Minibinder design against a DUF3617 domain-containing protein

The target is a DUF3617 domain-containing protein from Ectothiorhodospira.

Target sequence: MQIFRPMAIAAFTLMMPLSSLADQPNLQPGEWEFTSISSTMGHEAPEEDAHTERGCITENDIAEGARFLIADQGCEITDMESTPANLAYSMICEEDGDVVEMRATFEFMSDSLTGRITSYLDTSIGKIPMHTEVKGQRLGECD

Starting minibinder sequence: QNHRISFKYFFEGVPIFFKELKPLLEEFKEENKDLDDDEFAEKAIKYVQEKVREFNKWYKVFYPYKRSQ

Here is the predicted structure of the unmutated complex.
């Protein structure tokens, strides 16, 4: 019986929390405003197409790698790299024989963030790209 | 009042948008089959750009996961 005292309980518990803390994005919890816009094929969409949304980012969101940035859709996530300053990953979704490829990169700067998401679809007229730019800014405390 | 930000709607919306876009592109291709390659490409680019603009209108990236009415 390998000893419970040195590793069985304490080691497992410590490893889980330490792993989460090591991957936390450099973001302050609080009330944030995000602006996003999607475009395709080399031209920027007009600024009037941009969407702005406000909401709260909690310490729990940040501890889980900002769950809102890595949505689980039952797709395969690959090439994931996470640091306090950056998050990057690829995602491949298959549905009814269609393949959707996505690549996301984010930069975290404590009270702001930027993100870029590129999505691809194979079609009869070619591979269609869609580029989404995201900018986030912390406004203050959540209510 | 304090709803959480979520990319859920974006990641759910992209496959739906692409699934809807494919048949529209088949119709576009058939309706424009008599254009030469350069004219077809130019018109196709504009068509797809317009559909992505409609995506911005319909599929919000940051729809709150729990919306107040």
């Amino acid at each position: 019986m390998q000893i419970f005292r040195p590793m069985a309980i304490a080691a497992f518990t410590l490893m889980m929390p330490l792993s989460s803390l090591a991957d936390q994005p450099n973001l302050q919890p609080g009330e944030w405003e995000f602006t996003s816009i999607s475009s395709t094929m080399g031209h920027e969409a007009p600024e009037e197409d941009a969407h702005t949304e406000r909401g709260c980012i909690t310490e729990n969101d940040i501890a889980e790698g900002a769950r809102f940035l890595i949505a689980d859709q039952g797709c395969e996530i690959t090439d994931m790299e996470s640091t306090p300053a950056n998050l990057a990953y690829s995602m491949i979704c298959e549905e009814d024989g269609d393949v959707v490829e996505m690549r996301a990169t984010f930069e975290f700067m404590s009270d702001s963030l930027t993100g870029r998401i590129t999505s691809y679809l194979d079609t009869s007229i070619g591979k269609i790209p869609m580029h989404t730019e995201v900018k986030g800014q912390r406004l203050g405390e959540c209510d | 009042q304090n709803h959480r930000i979520s990319f859920k709607y974006f990641f759910e919306g992209v496959p739906i948008f692409f699934k809807e876009l494919k048949p529209l592109l088949e119709e576009f291709k058939e309706e424009n089959k008599d254009l030469d390659d350069d004219e077809f490409a130019e018109k196709a680019i504009k068509y797809v750009q317009e559909k992505v603009r409609e995506f911005n209108k319909w599929y919000k990236v940051f729809y709150p996961y729990k919306r107040s009415q």

All structures here are computed, so every effect on binding is a prediction and not a measurement.

The first candidate changes binder phenylalanine 18 to glutamate and asparagine 56 to phenylalanine. It would seem that the pair leaves predicted affinity lower. In the first helix, Phe18 lies against target Val100, Ser119, Tyr120 and Leu121, whereas glutamate keeps only Leu121 of these and brings a like charge near target Asp98. In the second helix, Phe56 loses the asparagine's hydrogen bond to the target's Ser38 backbone, though it reaches Met130. The binder also shifts, and either substitution could be responsible.

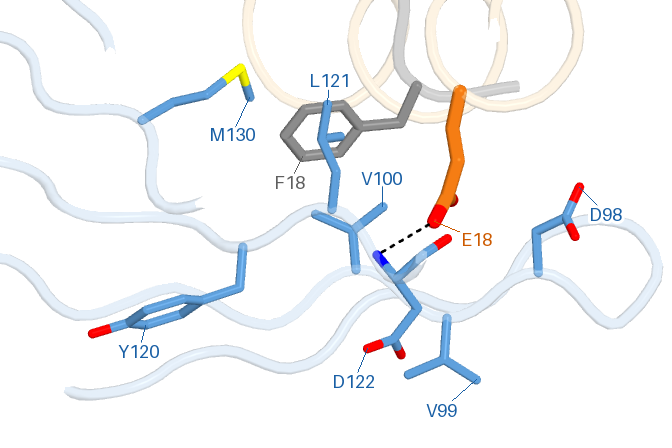
Phenylalanine 18 to glutamate near target Asp98, Val100 and Leu121, with the old side chain gray, the new one orange and target residues blue. Throughout, dashed lines are the polar contacts of just the one model drawn; a bond that most other predictions lack is treated as absent in the text.

After asparagine 56 to glycine alone, the binder is predicted to bind more loosely. Asn56 touches target Ser38 and Asp49 and hydrogen-bonds to the Ser38 backbone, while glycine makes no lasting contact. The loss of this polar anchor probably matters, and glycine may also weaken the helix.

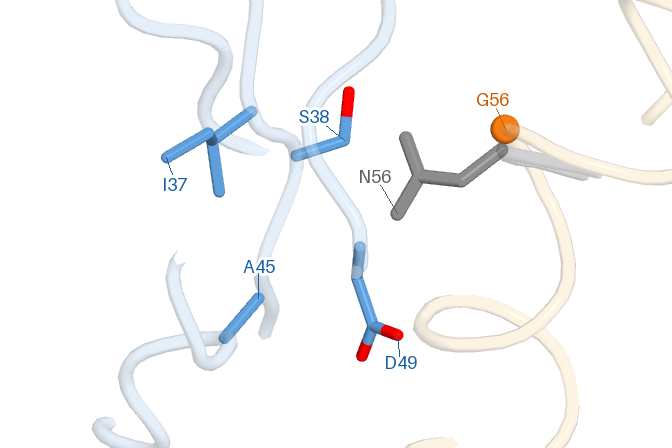
Asparagine 56 to glycine, with target Ile37, Ser38 and Asp49.

Predicted affinity following phenylalanine 7 to leucine turns out about unchanged. The ring, in the binder's first helix, contacts target Leu69, Phe106, Ile117 and Val134, and leucine retains only Leu69. This greasy patch apparently tolerates a smaller hydrophobic residue, but the starting design remains the best design so far.

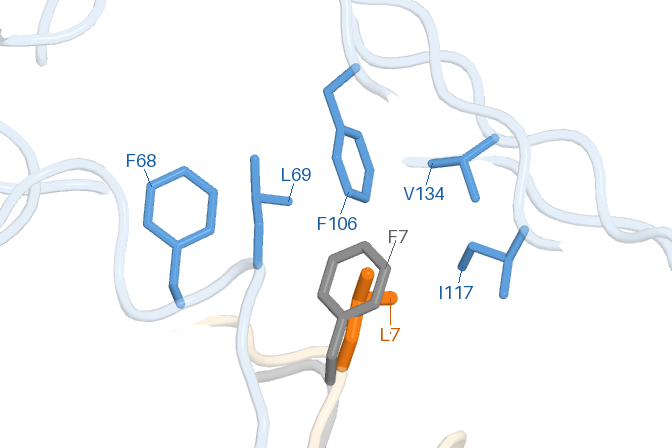
Phenylalanine 7 to leucine, with target Leu69, Phe106, Ile117 and Val134.

Phenylalanine 10 to threonine and isoleucine 45 to methionine are evaluated together, and the result is a looser predicted binder than the best design so far. Phe10 covers target Ile117 and Thr132, whereas the small, polar threonine only grazes Ile117. Position 45 rests on target Met41 either way. Lost packing at position 10 is the likelier cause, though neither substitution is tested alone.

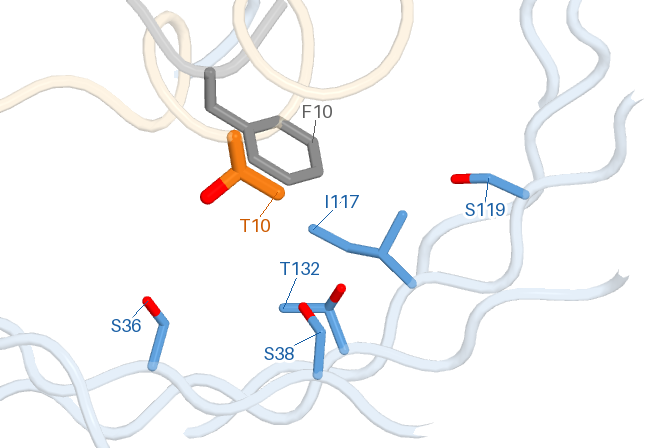
Phenylalanine 10 to threonine, with target Ile117 and Thr132.

It would seem that changing both phenylalanine 10 and phenylalanine 11 to tryptophan leaves modeled affinity where it was. Binder Trp10 keeps target Ile117 and trades Thr132 for Phe106. Trp11 keeps Ala71 and Met91 and trades Met102 and Ile117 for Ile70. The larger rings appear to exchange one hydrophobic contact for another with no net benefit, and they are not kept.

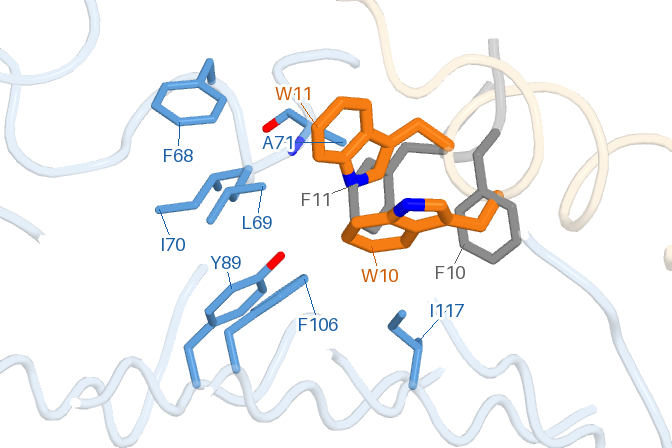
Phenylalanines 10 and 11 to tryptophan, with target Ile70, Ala71, Phe106 and Ile117.

After phenylalanine 55 to asparagine, the binder is expected to bind more loosely. From the second helix, Phe55 leans on target Ser38 and Met130, but asparagine holds neither. Methionine pairs well with aromatic rings, and a short amide is probably a poor replacement.

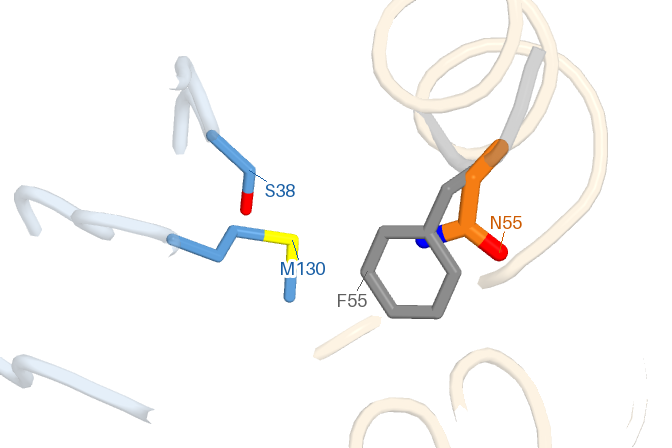
Phenylalanine 55 to asparagine, with target Ser38 and Met130.

Computed affinity following lysine 19 to glutamate turns out lower. Lys19, in the binder's first helix, forms a salt bridge with target Asp96. Glutamate gives that up and sits near target Glu95, so attraction to this acidic stretch likely becomes repulsion.

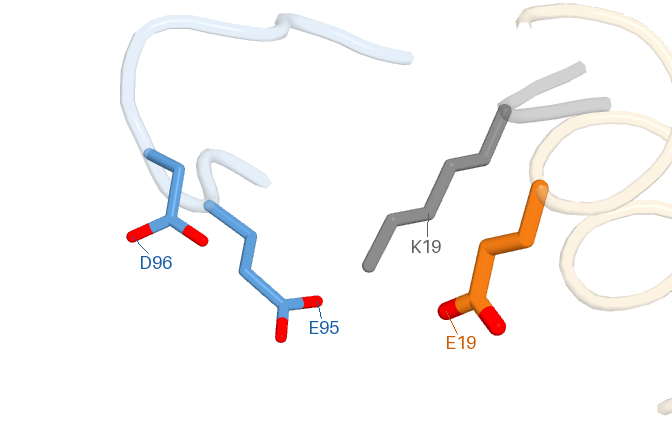
Lysine 19 to glutamate, with target Glu95 and Asp96.

Phenylalanine 7 to methionine and phenylalanine 18 to tyrosine are evaluated together, and the result is a tighter predicted binder than the best design so far. Met7 keeps target Leu69, Phe106 and Ile117 but loses Val134. Tyr18 preserves the old ring's packing, adds target Ile128, and hydrogen-bonds to Ser119 and to the backbone of Ser119, Ile128 and Met130. A ring tipped with a hydroxyl plausibly suits a hydrophobic site lined with backbone polar groups, where glutamate lost most of the packing. Neither substitution is isolated, and both are carried forward.

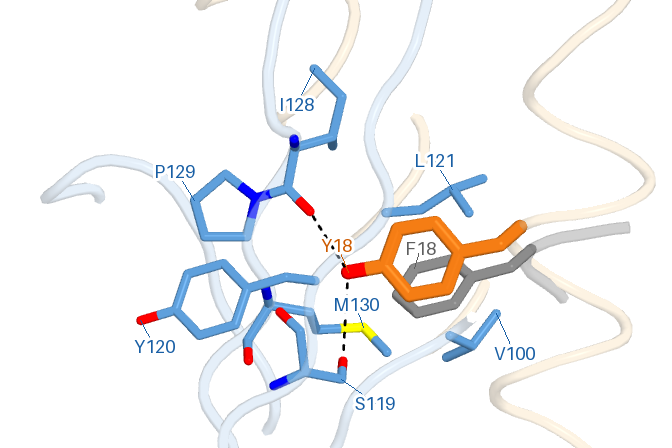
Phenylalanine 18 to tyrosine, with target Val100, Ser119, Leu121, Ile128 and Met130.

It would seem that phenylalanine 17 to leucine, with phenylalanine 40 to methionine, leaves predicted affinity lower. Leu17 still touches target Met130, but Met40, in the second helix, loses the ring's contact with target Ile125. The binder shifts, and its Val14 comes away from Met130. One or both rings may help seat the helices.

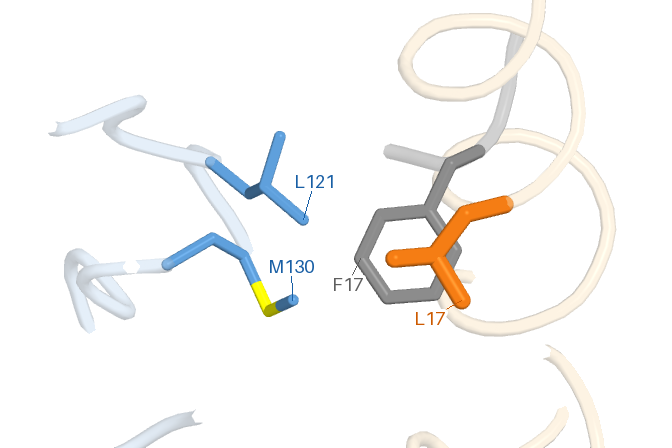
Phenylalanine 17 to leucine, with target Leu121 and Met130.

After lysine 29 to arginine, the binder is expected to bind about as before. Both residues reach from the first helix to target Ile125. The contact presumably relies on the hydrocarbon stem they share, with little role for the charged tip. Lysine stays.

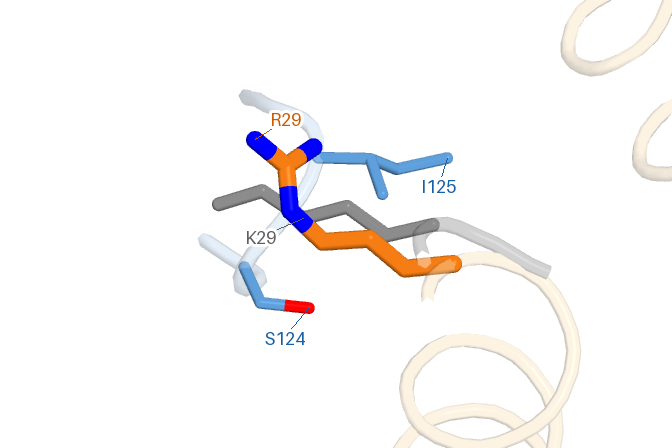
Lysine 29 to arginine, with target Ser124 and Ile125.

Modeled affinity following valine 48 to tyrosine turns out lower. Val48, in the second helix, fits against target Met41 and Ile128. Tyrosine leaves Met41, reaches Thr40 and Pro129, and hydrogen-bonds to the Pro129 backbone. Meanwhile, binder Tyr18 loses its hydrogen bond to the Ile128 backbone. The bulkier residue may disturb a neighboring site that already fits well.

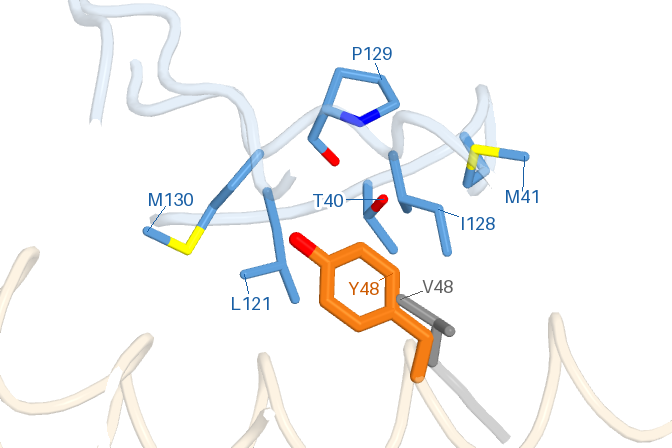
Valine 48 to tyrosine, with target Thr40, Met41, Ile128 and Pro129.

The next candidate carries glutamate 27 to lysine, and it is predicted to bind about as tightly as the best design so far. Neither residue at this first-helix position stays in contact with the target, which probably explains why reversing the charge matters so little. Glutamate is retained.

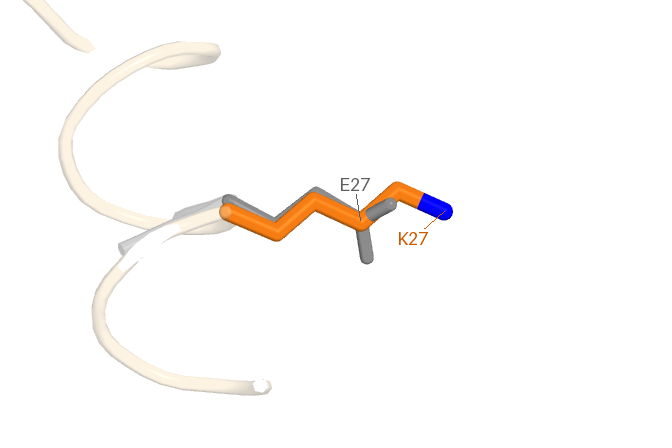
Glutamate 27 to lysine, with no target residue close enough to draw.

It would seem that proline 64 to lysine leaves predicted affinity much higher. Pro64, late in the second helix, only brushes target Glu53, and lysine has no persistent partner, so direct contacts do not explain the gain. Toward the binder's other end, Arg4 picks up target Thr58, and Ile5 gains Glu53 and a backbone hydrogen bond with Cys56, while Met7 and Asn56 of the binder lose some contacts. Removing proline may relax the helix, or added positive charge may suit the acidic target. This candidate becomes the best design so far.

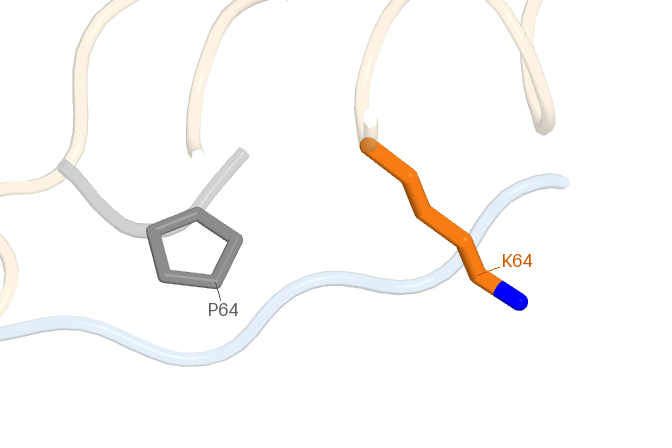
Proline 64 to lysine, with the old binder laid onto the new pose and no target residue close enough to draw.

After isoleucine 5 to threonine and tyrosine 59 to proline, the binder is predicted to bind far more loosely. Ile5, in the opening loop, nestles among target Phe34, Glu53, Arg54, Gly55, Ile57 and Phe68 and pairs with the Cys56 backbone. Threonine makes only glancing contact with Cys56 and Asp61. Proline gives up most of Tyr59's contact with target His51 and may distort the second helix. The binder shifts, its His3 loses a backbone bond to target Cys56, and its Arg4 loses the salt bridge to target Asp61. Both substitutions are plausible causes.

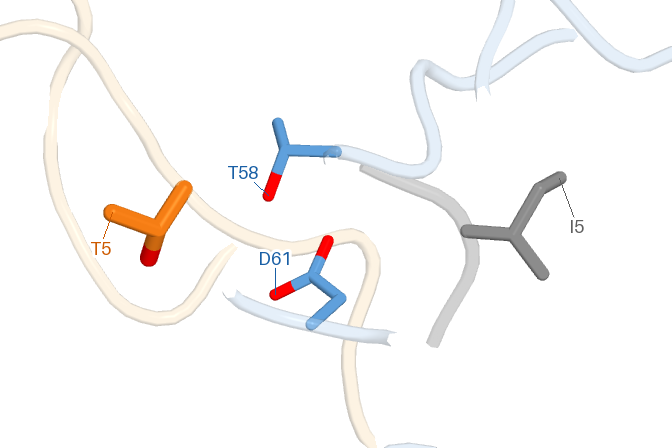
Isoleucine 5 to threonine near target Thr58 and Asp61, with the old binder laid onto the new pose.

Predicted affinity following asparagine 56 to tyrosine turns out much lower. Tyrosine touches target Ile37, Ser38 and His51 and still hydrogen-bonds to Ser38, but the bond to that residue's backbone and the contact with Asp49 are gone. Glycine and phenylalanine also lack the backbone bond, which suggests that the site depends on asparagine's particular size and bonding geometry.

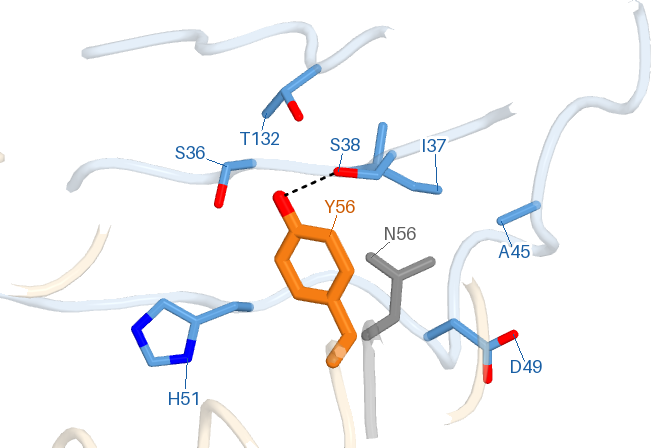
Asparagine 56 to tyrosine, with target Ile37, Ser38, Asp49 and His51.

Glutamate 31 to asparagine and glutamine 49 to glutamate are evaluated together, and the result is predicted to bind about as tightly as the best design so far. Binder position 31 has no stable contact either way. Position 49, in the second helix, stays against target Thr40 and His43 and swaps a hydrogen bond to the Met41 backbone for one to His43. The exchange appears roughly even, and neither substitution is kept.

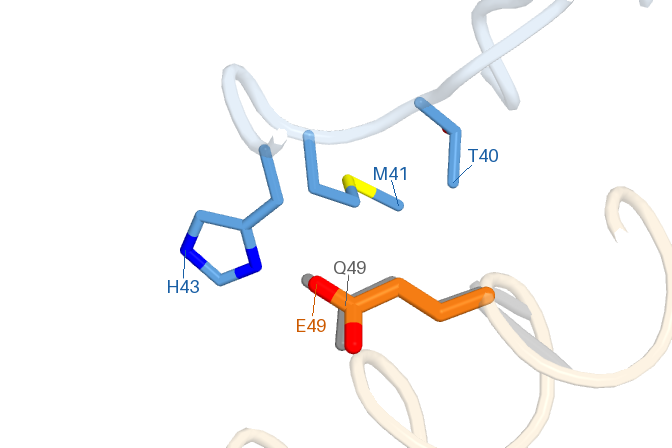
Glutamine 49 to glutamate, with target Thr40, Met41 and His43.

The best design overall carries phenylalanine 7 to methionine, phenylalanine 18 to tyrosine and proline 64 to lysine. It is predicted to bind far more tightly than the starting design, and its interface is modeled with confidence.

Final sequence: QNHRISMKYFFEGVPIFYKELKPLLEEFKEENKDLDDDEFAEKAIKYVQEKVREFNKWYKVFYKYKRSQ

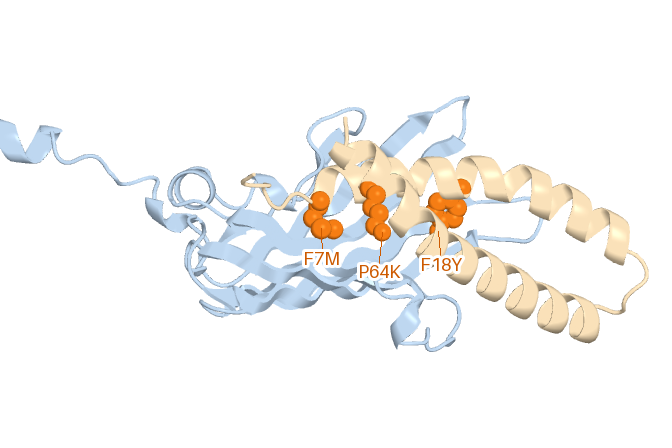
The final complex, with the target pale blue, the binder pale orange and the side chains that differ from the start as orange spheres.

The predictions favor broad hydrophobic coverage of this target. Binder Ile5 sits by target Phe34 and Phe68, aromatic residues at 10 and 11 cover the patch around target Met91 and Ile117, and Phe17 and Phe55 meet target Met130. Binder position 7 accepts several hydrophobic residues. Position 48 does better with compact valine than with tyrosine, and Phe40 is worth keeping against target Ile125.

The favored polar contacts are specific. They include binder Tyr18 bonding to the target backbone around Ser119 and Met130, although its benefit is seen only alongside Met7, and binder Asn56 bonding to the target's Ser38 backbone. The opening loop pairs with target Cys56, while binder Arg4, Lys19, Lys22 and Arg53 offer positive charge to acidic partners. Lysine is strongly preferred to proline at binder position 64, for reasons that remain uncertain.

The predictions argue against acidic binder residues facing target Glu95, Asp96 and Asp98, against small polar replacements for the hydrophobic anchors, and against glycine or aromatic rings at binder position 56. Proline late in the second helix is also best avoided. Binder positions 27, 29, 31 and 49 tolerate the substitutions tried, with no predicted gain.